Designing an antibody against the protein Q39962

A phenylalanine sits on a strand of our target, the protein with UniProt accession Q39962. It shares its site with a tyrosine, two arginines and loops carrying lysines and acidic residues.

Target sequence: DPTDGFTEVPLTEDNFVIQKPYDKPLNDRYSYKNGIRRLWVYENDKPFKVGSPTRPRTEIRIKGHDYSSGVWQFEGQVHVPEGTSGVTVMQVFGAVNKATALQLRVYNGDLKSYKSNSVATDIYNKWLRVNVIHKVGKGEITVFINGQQKLVVNDDGPAEHYFKCGVYAAPDGSSNYMESRWKNIKLYKSDNK

Starting antibody Fv: VH: QVQLVQSGAEVKKPGASVKVSCKASGYTFTSSYYMAWVRQAPGQGLEWMGLINPSGGSTWYAQKFQGRVTMTRDTSTSTVYMELSSLRSEDTAVYYCARGWEDYDAFDIWGQGTLVTVSS VL: EIVLTQSPDFQSVTPKEKVTITCQASQSIGSSLLWYQQKPDQSPKLLIKYASQSFSGVPSRFSGSGSGTDFTLTINSLEAEDAATYYCHQSYSLPPYTFGGGTKVEIK

Numbering is sequential along each chain, and antibody residues are marked VH or VL. All structures and outcomes here are computed predictions, untested by experiment. Each mutant is made from the best design so far, beginning with an Fv that the model cannot place reliably on the target.

1. What does VH S32Y + VL S31D do? Result: The pair is computed to be neutral. With a new ring in CDR-H1 and an acid in CDR-L1, the antibody still has no dependable placement, so the starting design stays.

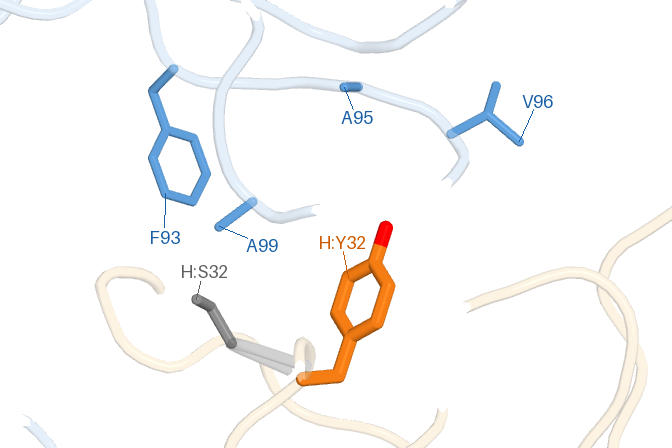
VH S32Y, with the old side chain gray, the new one orange, and target Phe93, Ala95, Val96 and Ala99 blue. Only one of the repeated predictions is pictured each time, with dashes for its possible hydrogen bonds; some don't hold up in repeat predictions, and the text doesn't count them.

2. How does VH S31D + VH S32Y + VL S56R fare? Result: The prediction is as poor as before. The docking remains too uncertain to interpret, and nothing is kept.

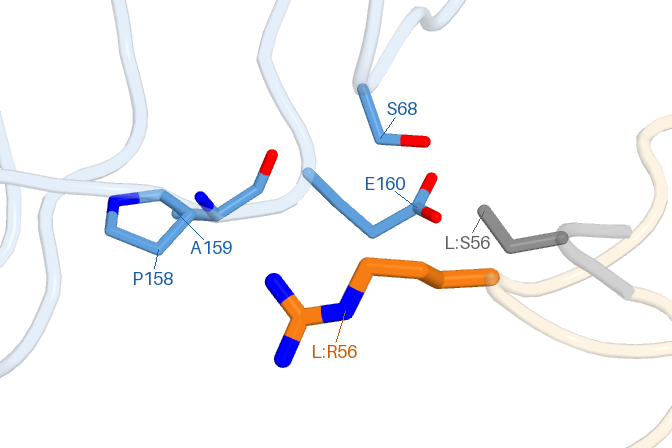
VL S56R with target Ser68, Pro158, Ala159 and Glu160.

3. What about VH S32Y + VH W101Y? Result: Again, the computed effect is neutral. This mutant, with a smaller aromatic in CDR-H3, finds no settled position either and is dropped.

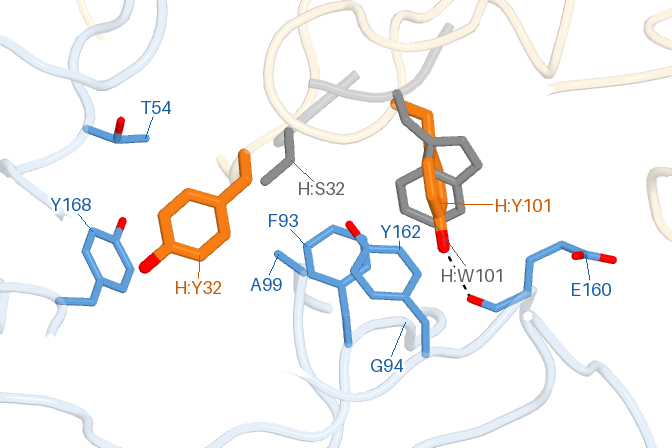
VH S32Y + VH W101Y with target residues including Thr54, Phe93 and Tyr162.

4. What comes of VH S32Y + VL F55Y? Result: No change is computed. Tyrosines in CDR-H1 and CDR-L2 leave the complex unresolved, and the starting design stands.

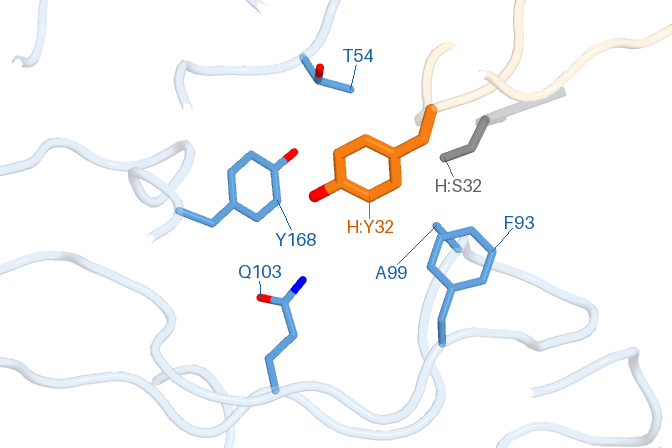
VH S32Y with target residues including Thr54, Phe93 and Ala99.

5. What does VH N53Y + VL Q53E + VL L94Y do? Result: It is computed to be strongly favorable, and all three replacements carry forward. The antibody now takes a defined position. VH Tyr53 lies against target Gly51, Ser52 and Pro53, while VL Tyr94 rests on target Lys49. Broad rings plausibly suit these small residues and the lysine's hydrocarbon stem. VL Glu53 hydrogen-bonds to the backbone of target Gly64 and Asp66, despite the latter's like charge. No single replacement can take the credit.

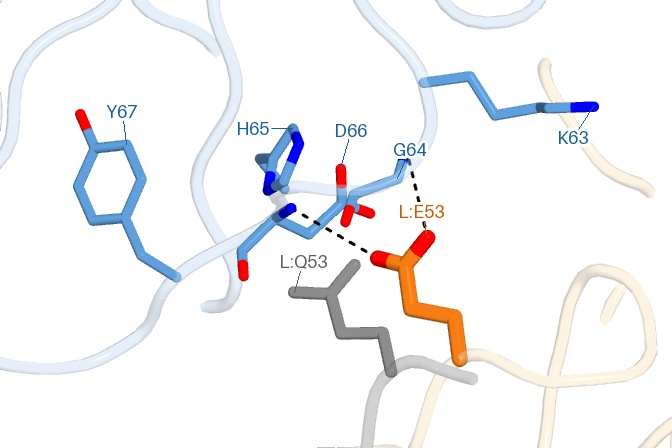
VL Q53E with target Lys63 through Tyr67.

6. How does VH S32Y + VH E102Y + VL H89Q + VL Y97L fare? Result: The set is computed to be strongly unfavorable and is discarded. Reliable docking disappears. VH Glu102 had a salt bridge to target Arg57 and a hydrogen bond to target Ser52, whereas the other three positions had little or no contact. Losing those bonds may matter in this design, but so may altered packing within the antibody.

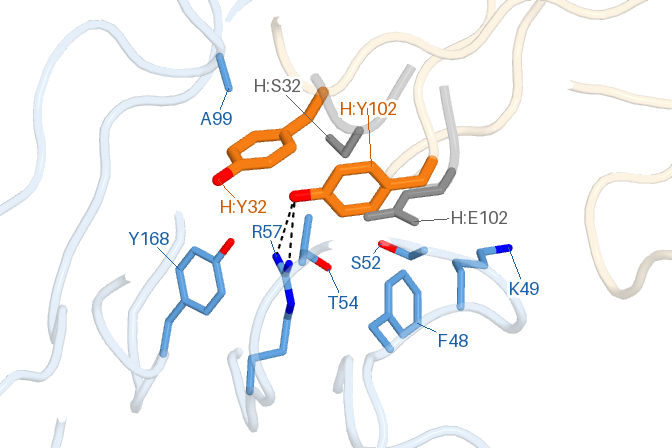
VH S32Y + VH E102Y with target residues including Lys49, Ser52 and Arg57.

7. What about VH W101Y + VL S56R + VL S91Y? Result: The computed effect is roughly neutral, so none is kept. VH Tyr101 still meets target Phe93 and adds Ala99, but lacks the tryptophan's hydrogen bond to target Tyr162. VL Arg56 exchanges a hydrogen bond to target Ser68 for wider packing, and VL Tyr91 makes no lasting contact. Gains and losses may cancel.

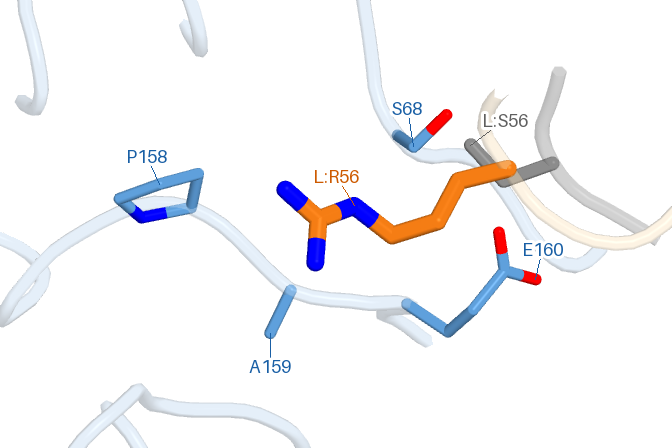
VL S56R beside target Ser68 and Pro158 through Glu160.

8. What follows from VH S32Y + VH Y33W + VL S31D + VL S56R? Result: This mutant is computed to be about neutral and is set aside. VL Asp31 forms a salt bridge with target Lys63, and VH Tyr32 reaches target Thr54, Phe93 and Ala99, while VH Trp33 stays unengaged. Possibly offsetting the gains, VL position 56 loses its hydrogen bond to target Ser68, and VL Lys49 its salt bridge to target Glu160.

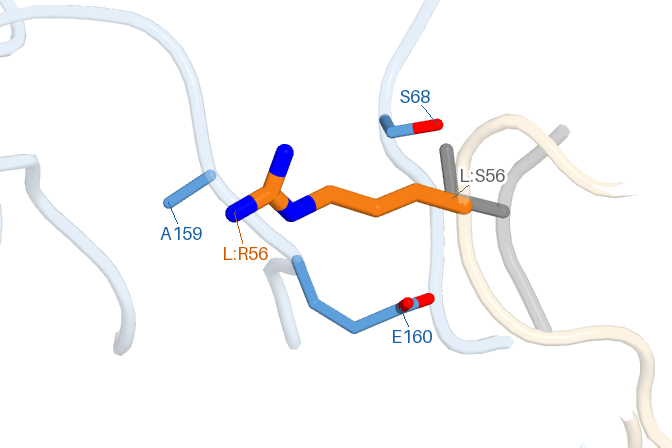
VL S56R with target Ser68, Ala159 and Glu160.

9. How does VH S31D + VH W101Y + VH Y104E + VH A106W + VL S31D fare? Result: The combination is computed to be favorable and becomes the best design so far. Where tyrosine made no stable contact, VH Glu104 pairs with target Arg61 and hydrogen-bonds to target Tyr162 and, through its own backbone, target Lys49. VL Asp31 pairs with target Lys63, and VH Asp31 bonds to the backbone of target Ala99. VH Tyr101 stays against target Phe93, while VH Trp106 only grazes target Glu160. Matching the site's positive charges is a likely benefit, though the five effects cannot be separated.

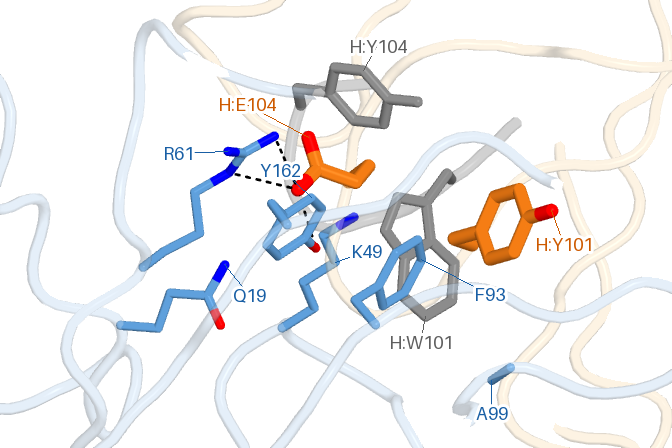
VH W101Y + VH Y104E with target residues including Lys49, Arg61, Phe93 and Tyr162.

10. What does VH S32Y + VL S56R + VL H89Q do? Result: It is computed to be slightly unfavorable and is dropped. VH Tyr32 adds packing against target Thr54, Ala99 and Tyr168, and VL Gln89 makes no regular contact. The small cost may reflect VL Arg56 forfeiting the hydrogen bond to target Ser68, or VH Trp60 leaving target Val50.

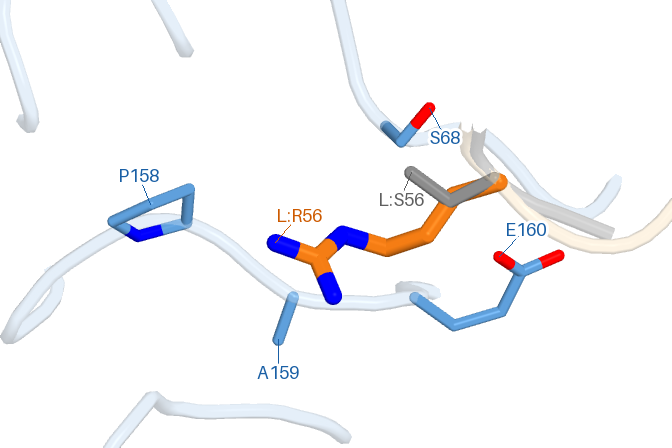
VL S56R alongside target Ser68, Pro158, Ala159 and Glu160.

11. What about VL S56R + VL S93Y? Result: A slightly unfavorable effect is computed, and neither is kept. VL Arg56 again gives up the hydrogen bond to target Ser68. VL Tyr93 finds no steady partner, and its neighbor VL Tyr94 slips off target Lys49, suggesting that the extra bulk disturbs CDR-L3.

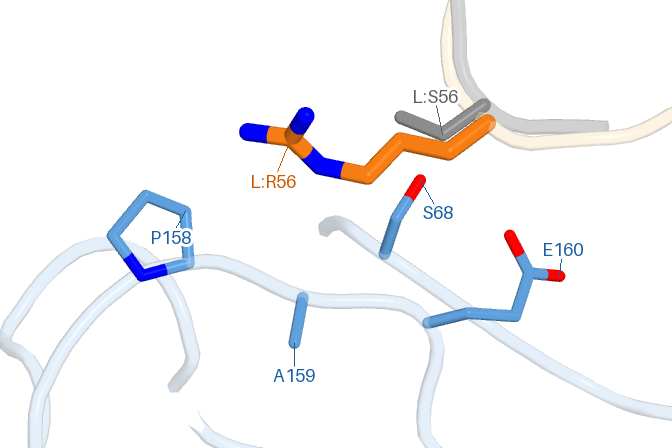
VL S56R with target Ser68 and the stretch from Pro158 to Glu160.

12. What does VH S32Y do alone? Result: The replacement is computed to be unfavorable, so serine stays. Serine only brushes target Thr54 and Ala99, whereas tyrosine presses against both and hydrogen-bonds to target Tyr168. Next door, however, VH Tyr33 loses its bonds to the backbone of target Lys98 and Ala99. The ring appears to gain contacts at its neighbor's expense.

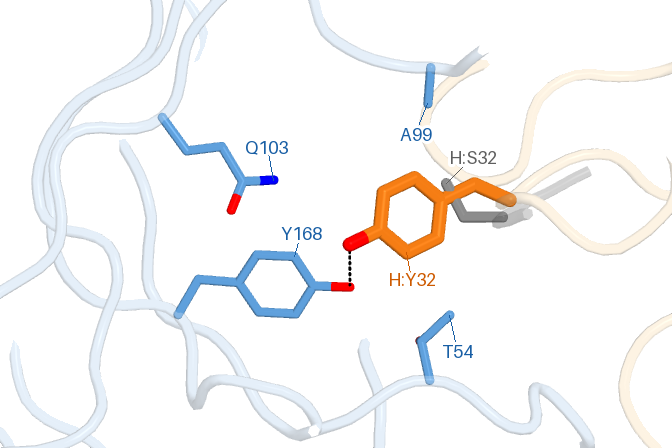
VH S32Y with target Thr54, Ala99, Gln103 and Tyr168.

13. How does VH E102Y + VL S32Y + VL Y97L fare? Result: The trio is computed to be favorable and carries forward. VH Tyr102 gives up glutamate's salt bridge to target Arg57 and hydrogen bonds to target Ser52 and Thr54. It lies against target Pro53 and Thr54, keeping its backbone bond to target Lys49. VL Tyr32 merely skims target Val17 and Lys63, and VL Leu97 has no lasting contact. Meanwhile, VH Ser32 and VH Tyr33 gain bonds to the target backbone at Ala99 and Ala95, respectively, as some other hydrogen bonds disappear. Mutant 6 shares two of these replacements, so their effect may depend on the surrounding sequence.

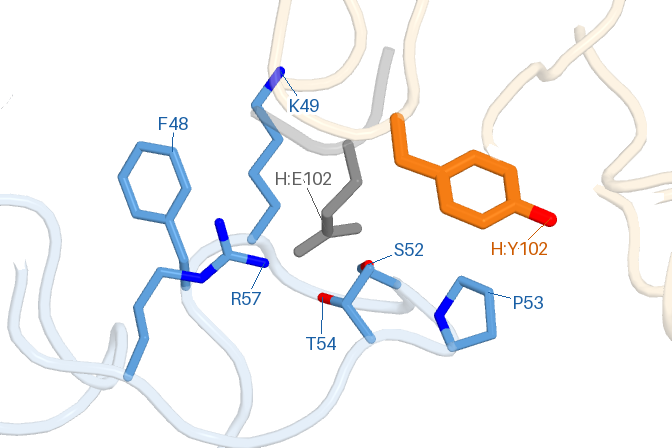
VH E102Y with target residues including Lys49, Pro53, Thr54 and Arg57.

14. What comes of VH S32I? Result: It is computed to be strongly unfavorable and is rejected. Isoleucine still touches target Lys98 and Ala99, but it has no hydroxyl, and the hydrogen bond to the Ala99 backbone vanishes. VH Tyr33 also loses its bonds to the backbone of target Ala95 and Lys98. As in mutant 12, a larger side chain seems to unsettle its neighbor.

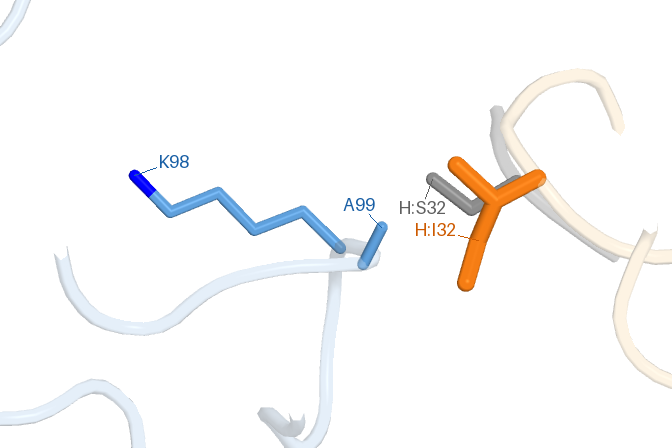
VH S32I with target Lys98 and Ala99.

The best design overall is mutant 13, computed to be far more favorable than the start, with a confidently predicted interface. It combines the replacements from mutants 5, 9 and 13.

Final sequence: VH: QVQLVQSGAEVKKPGASVKVSCKASGYTFTDSYYMAWVRQAPGQGLEWMGLIYPSGGSTWYAQKFQGRVTMTRDTSTSTVYMELSSLRSEDTAVYYCARGYYDEDWFDIWGQGTLVTVSS VL: EIVLTQSPDFQSVTPKEKVTITCQASQSIGDYLLWYQQKPDQSPKLLIKYASESFSGVPSRFSGSGSGTDFTLTINSLEAEDAATYYCHQSYSYPPLTFGGGTKVEIK

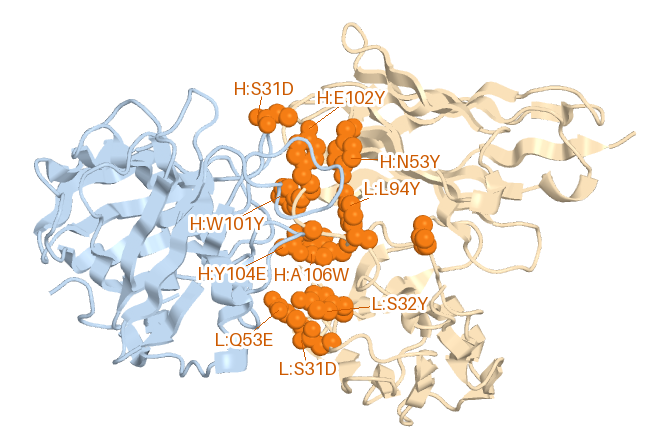
The final complex, with the target pale blue, the antibody pale orange, and side chains that differ from the start as orange spheres.

What does this target want from a binder? The predictions favor acids facing its basic residues. VH Asp103 pairs with target Arg57 and Lys164, VH Glu104 with target Arg61, VH Asp105 with target Lys49, and VL Asp31 with target Lys63. Aromatics supply much of the packing: VH Tyr101 meets target Phe93, while VH Tyr53, Trp60 and Tyr102 cover the target loop from Val50 to Thr54.

The predictions also favor a small, polar serine at VH 32 beside VH Tyr33, both bonding to the target backbone between Ala95 and Ala99. They argue most clearly against bulk at VH 32, and show no gain from mutants with arginine at VL 56 or tyrosine at VL 91 or 93. Avoid extra packing that costs a neighboring residue its hydrogen bonds to the target backbone.